Reshaping an antibody against ferrous iron transport protein A

The target is ferrous iron transport protein A from Bacillota: MTLDLIKRGQCFKINRIDNETVRSQAIRFGIAEGEWLTCEEVVPAGPIVIRKNRQQIAMGRQLAKEISISLN

The starting antibody Fv, numbered sequentially along each chain, is: VH: QVQLVQSGAEVKKPGASVKVSCKASGYNFIFDYIHWVRQAPGQGLEWMGETLVIDGDTTYNEKFKGKATMTRDTSTSTAYMELSSLRSEDTAVYYCTISKDFDLLLAYWGQGTLVTVSS VL: DIVMTQTPLSLSVTPGQPASISCRSSQSLVDILGKNKLEWYLQKPGQSPKLLIYKASNRASGVPDRFSGSGSGTDFTLKISRVEAEDVGVYYCFQNYQDPVTFGQGTKLEIK

Every structure and change in binding described here comes from computation, not from measurement.

Q: What does heavy D103G + heavy L104W + light L33F do?

A: Predicted affinity decreases. In the starting design, heavy D103 grazes target R51, heavy L104 rests against it, and light L33 lies against target E40, E41 and V49. Two larger rings may crowd these spots, but the variant has no reliable model to show it.

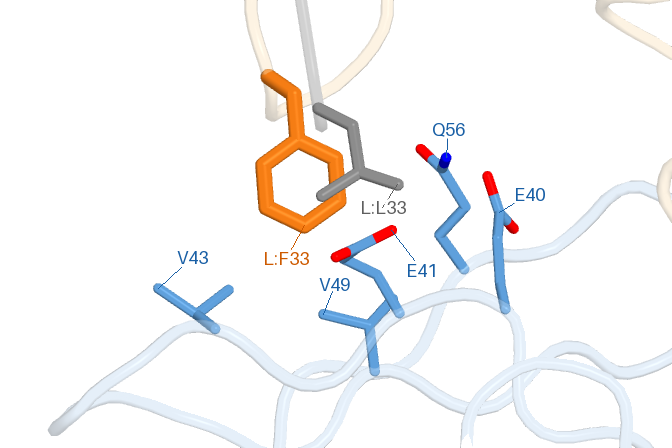
Light L33F near target E40, E41, V49 and Q56, with the old side chain gray, the new one orange and target residues blue. Here and below, any dashes link polar atoms that lie close in one sampled model; the text counts only contacts that most of the models share.

Q: What about heavy E50S + light D31S?

A: The pair is predicted to destabilize the complex greatly. Heavy E50 in CDR-H2 forms a salt bridge with target R54, and light D31 in CDR-L1 hydrogen-bonds to target Q56. Short, neutral serines would plausibly give up both, although the variant's binding geometry is uncertain.

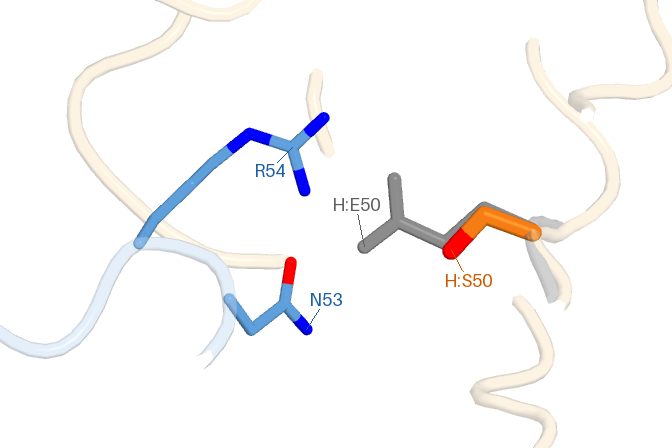
Heavy E50S beside target N53 and R54, with the variant laid onto the earlier design's pose.

Q: How does light N96V, in CDR-L3, fare?

A: Predicted affinity increases, making this the best design so far. The asparagine hydrogen-bonds to target R54, whereas valine hardly reaches it. Elsewhere, heavy F102 gains contact with target E40 and R51, and heavy D103 pairs with target R8. Heavy D101 loses its bonds to target T38 and R51, and heavy D55 its salt bridge with target K52. The benefit may come from this wider rearrangement.

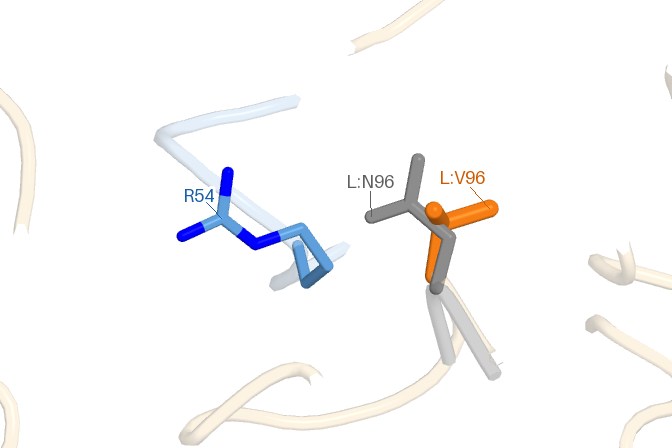
Light N96V beside target R54.

Q: With that valine kept, what does light D99T do?

A: Predicted affinity decreases sharply. This CDR-L3 aspartate forms a salt bridge with target R54, while threonine only leans against it. Heavy T59 also loses its hydrogen bond to target N53. Contact alone seems a poor replacement for a negative charge beside the arginine.

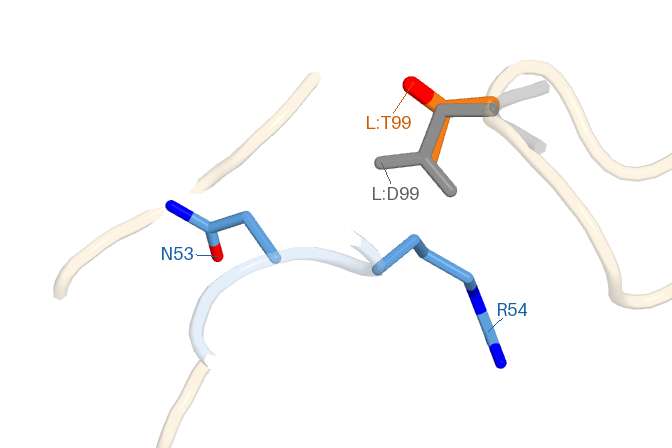
Light D99T with target N53 and R54.

Q: What happens with heavy F31H + heavy D101N + light V101P?

A: The trio is predicted to stabilize the complex and is carried forward. Heavy H31 in CDR-H1 keeps the phenylalanine's contacts with target C11 and W36 and adds a hydrogen bond to target N72. In CDR-H3, where heavy D101 has no steady partner, asparagine touches target C11 and bonds to target T38 and R51. Light P101 meets target R54, as the valine does. The new hydrogen bonds may help, but no one substitution can take the credit.

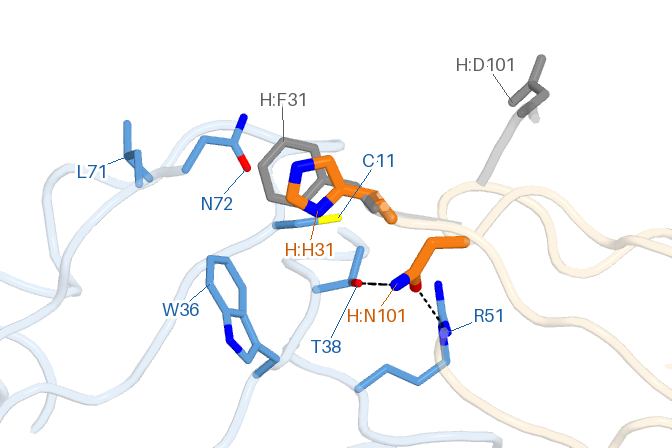
Heavy F31H + heavy D101N among target C11, W36, T38, R51 and N72.

Q: What does the reversal light V96N do now?

A: Predicted affinity is essentially unchanged, and valine stays. Asparagine restores the hydrogen bond to target R54, to no apparent benefit. The earlier advantage of valine seems to depend on the surrounding sequence.

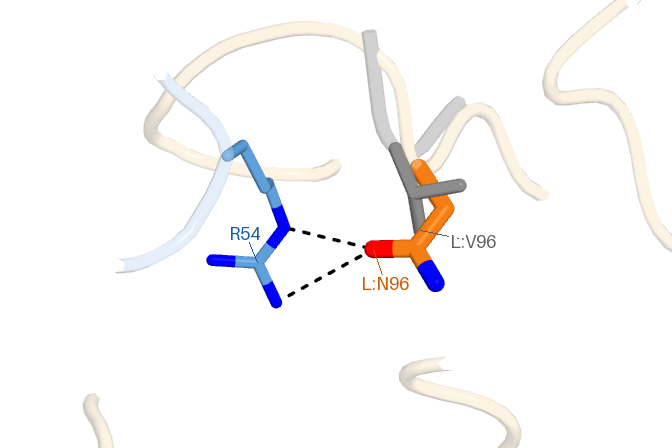
Light V96N next to target R54.

Q: How about heavy I54W + light P101Y?

A: A large decrease in affinity is predicted. Heavy I54 in CDR-H2 sits against target W36, and light P101 against target R54. Bulky aromatics may not fit where these smaller side chains do, though the variant cannot be placed with confidence.

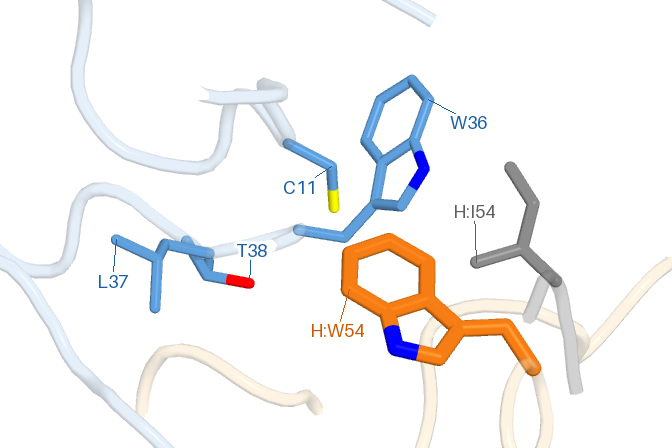
Heavy I54W near target C11, W36, L37 and T38.

Q: What comes of light I32L + light V96N?

A: The pair is predicted to leave stability about where it is, and is not kept. Light I32 in CDR-L1 touches target V49, Q56 and A58. Leucine drops the A58 contact but gains a backbone hydrogen bond to target Q56. Light N96 again bonds to target R54, while heavy E50 loses a bond to target N53. These trades may cancel.

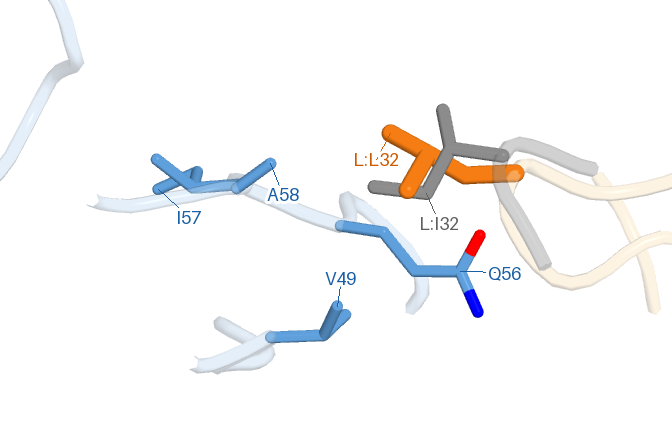
Light I32L alongside target V49, Q56, I57 and A58.

Q: And heavy Y33L + light I32L?

A: Predicted affinity increases, and this becomes the best design so far. Heavy Y33 in CDR-H1 hydrogen-bonds to target N53, whereas its replacement has no steady target contact. Light L32 makes the backbone bond to target Q56 but leaves target V49 and A58. Heavy L52 now reaches target W36, and heavy L104 and light D99 close against target R54, though heavy N101 lets go of target C11 and T38. Removing the tyrosine may let its neighbors settle closer, but that substitution is never tested alone.

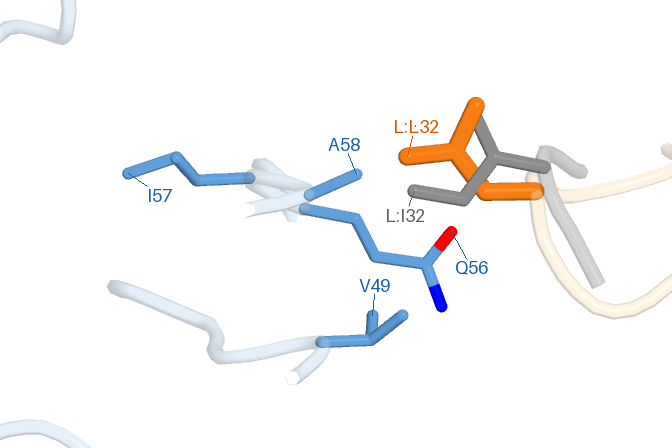
Light I32L with target V49, Q56, I57 and A58.

Q: From there, what does light D99S do?

A: It is predicted to destabilize the complex. The aspartate both lies against target R54 and pairs with its charge, while serine scarcely touches it. As with threonine, the lost salt bridge is the likely cause.

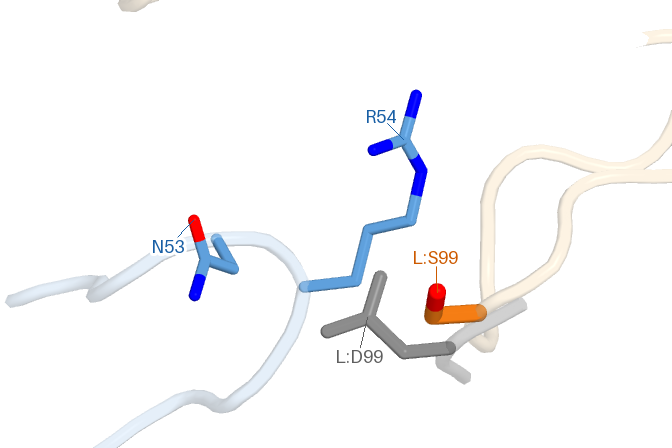
Light D99S near target N53 and R54.

Q: What about heavy E50D + heavy F102L + light Q98V?

A: Predicted affinity decreases. The shorter heavy D50 keeps the salt bridge with target R54 but loses the hydrogen bond to target N53. Heavy F102 in CDR-H3 spans target R8, G9 and E40 and makes a backbone bond to target R51; leucine retains only G9. Light position 98 stays marginal. Either heavy-chain loss could account for the result.

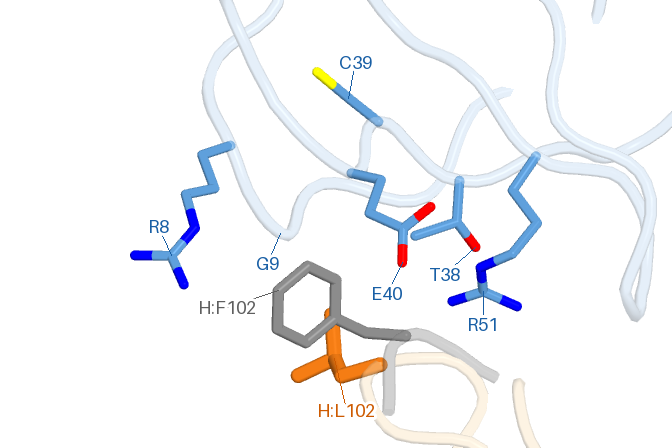
Heavy F102L among target R8, G9, E40 and R51.

Q: What is the effect of light Y97H?

A: Predicted affinity holds about level, so tyrosine stays. Both rings only skim target R54, leaving this CDR-L3 position little to gain or lose.

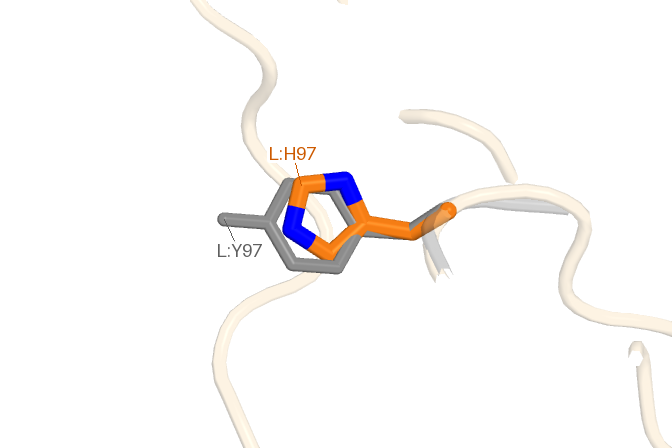
Light Y97H, with no target residue close enough to be drawn.

Q: How does heavy N101S + light D31N + light L33I fare?

A: The combination is predicted to destabilize the complex. Heavy S101 keeps the backbone bond to target R51 and adds a hydrogen bond to target T38. Light I33 touches target E41 and V49, like the leucine. Light N31 removes a negative charge near target E40 but loses the hydrogen bond to target Q56, and heavy E50 loses its bond to target N53. Those losses may outweigh the gains.

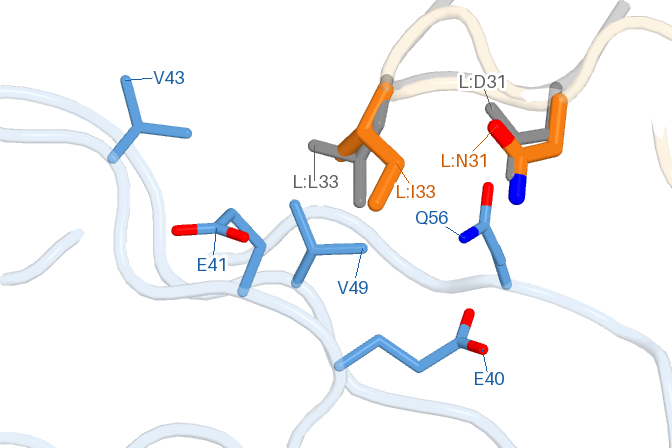
Light L33I + light D31N near target E40, E41, V49 and Q56.

Q: What does heavy D55V do?

A: Predicted affinity decreases steeply. Both residues touch target W36 from CDR-H2, so the local contact does not explain it. However, heavy H31 loses target C11 and W36, and heavy E50 its bond to target N53. The aspartate may help hold the loops in position.

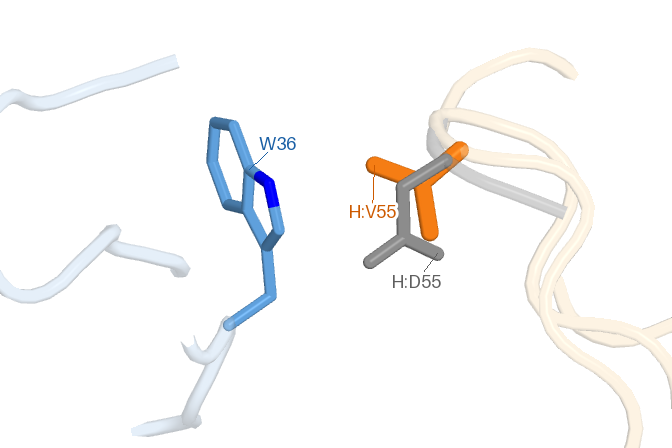
Heavy D55V beside target W36.

Q: What follows from heavy L52V + light D31N + light Q98E?

A: The complex is predicted to be strongly destabilized. Unlike leucine, heavy V52 makes no steady contact with target W36. Light N31 again lacks the bond to target Q56, and light E98, like the glutamine, only brushes target R54. Heavy H31 also leaves target C11 and W36, and heavy F102 leaves target R8. Thinner packing around the tryptophan probably contributes.

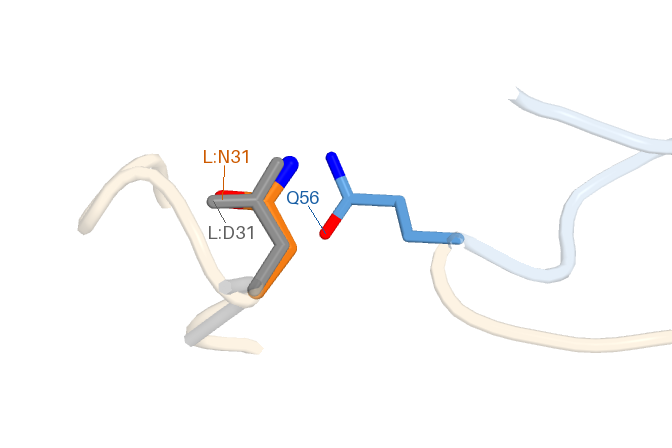
Light D31N next to target Q56.

Q: What about light Y97E?

A: Little change in affinity is predicted, and it is not adopted. Glutamate, like tyrosine, stays at the fringe of target R54 and forms no salt bridge.

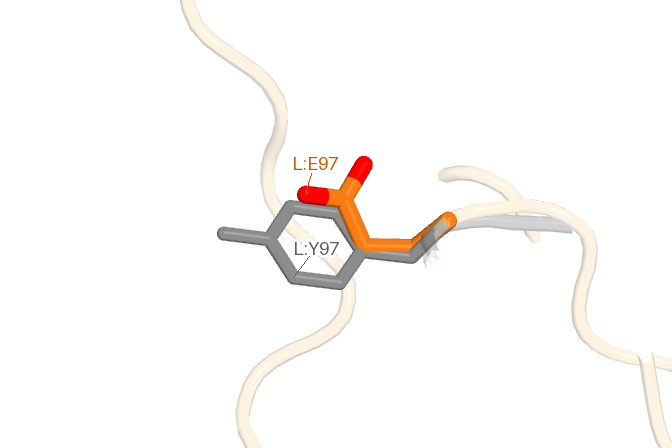
Light Y97E, with no target residue near enough to show.

Q: And the opposite charge, light Y97K?

A: Predicted affinity again stays about the same, and tyrosine remains. Lysine hardly meets target R54, and a new contact between light L33 and target E40 makes no evident difference. This position appears indifferent to charge.

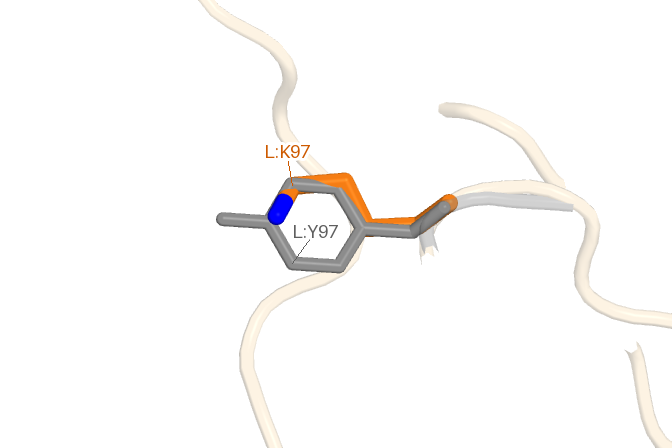
Light Y97K, with no target residue within drawing range.

Q: What does heavy N101K + heavy D103P + light D31L do?

A: Predicted affinity decreases greatly. Heavy N101 makes a backbone bond to target R51, heavy D103 grazes that arginine, and light D31 bonds to target Q56. Lysine might repel the arginine, proline might distort CDR-H3, and leucine's side chain cannot hydrogen-bond, but no dependable model distinguishes these possibilities.

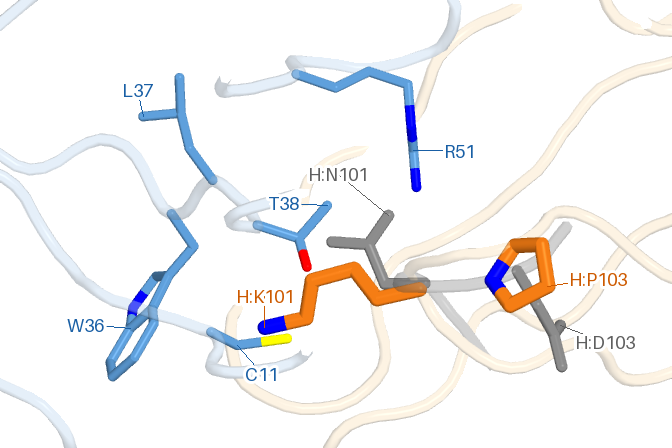
Heavy N101K + heavy D103P near target W36, T38 and R51, with the variant laid onto the earlier design's pose.

The best design overall carries heavy F31H + heavy Y33L + heavy D101N + light I32L + light N96V + light V101P. Its interface is modelled confidently, and its predicted affinity is far higher than at the start.

Its sequence is: VH: QVQLVQSGAEVKKPGASVKVSCKASGYNFIHDLIHWVRQAPGQGLEWMGETLVIDGDTTYNEKFKGKATMTRDTSTSTAYMELSSLRSEDTAVYYCTISKNFDLLLAYWGQGTLVTVSS VL: DIVMTQTPLSLSVTPGQPASISCRSSQSLVDLLGKNKLEWYLQKPGQSPKLLIYKASNRASGVPDRFSGSGSGTDFTLKISRVEAEDVGVYYCFQVYQDPPTFGQGTKLEIK

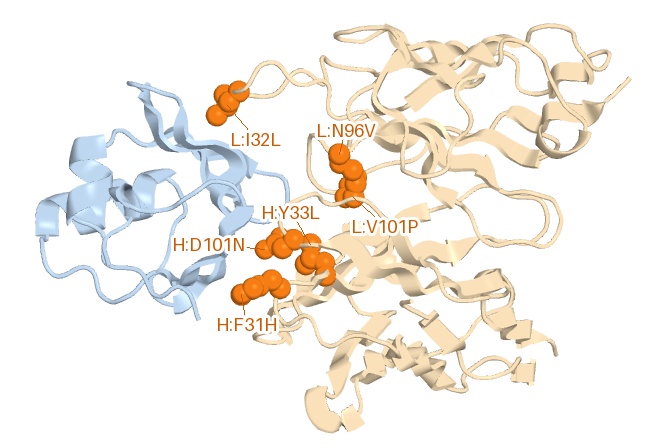
The final complex, with the target pale blue, the binder pale orange and side chains that differ from the start as orange spheres.

The predictions favor acidic side chains aimed at target R54. The evidence is clearest for light D99, where neither neutral replacement holds up. Heavy E50 supplies a second salt bridge and also reaches target N53, while heavy L104 and light P101 provide nonpolar contact with the arginine. Heavy D57 and light K37 add salt bridges to target K52 and E40, though neither is tested.

Around target W36, the predictions favor a snug cluster of heavy H31, L52, I54 and D55, with valine to be avoided at heavy 55. In CDR-H3, they favor neutral heavy N101 and aromatic heavy F102, both bonding through the backbone to target R51, with the ring covering target R8, G9 and E40. Light D31 and L32 bond to target Q56, and light L33 covers target E41 and V49. Much of this rests on combined substitutions, so individual preferences are less certain.

Light 97 tolerates varied side chains, and hydrogen bonds from heavy 33 and light 96 appear dispensable. Designs fare worse in prediction when they remove the charges facing target R54, or when their substitutions include replacing light D31 or putting large aromatics in place of smaller nonpolar contact residues.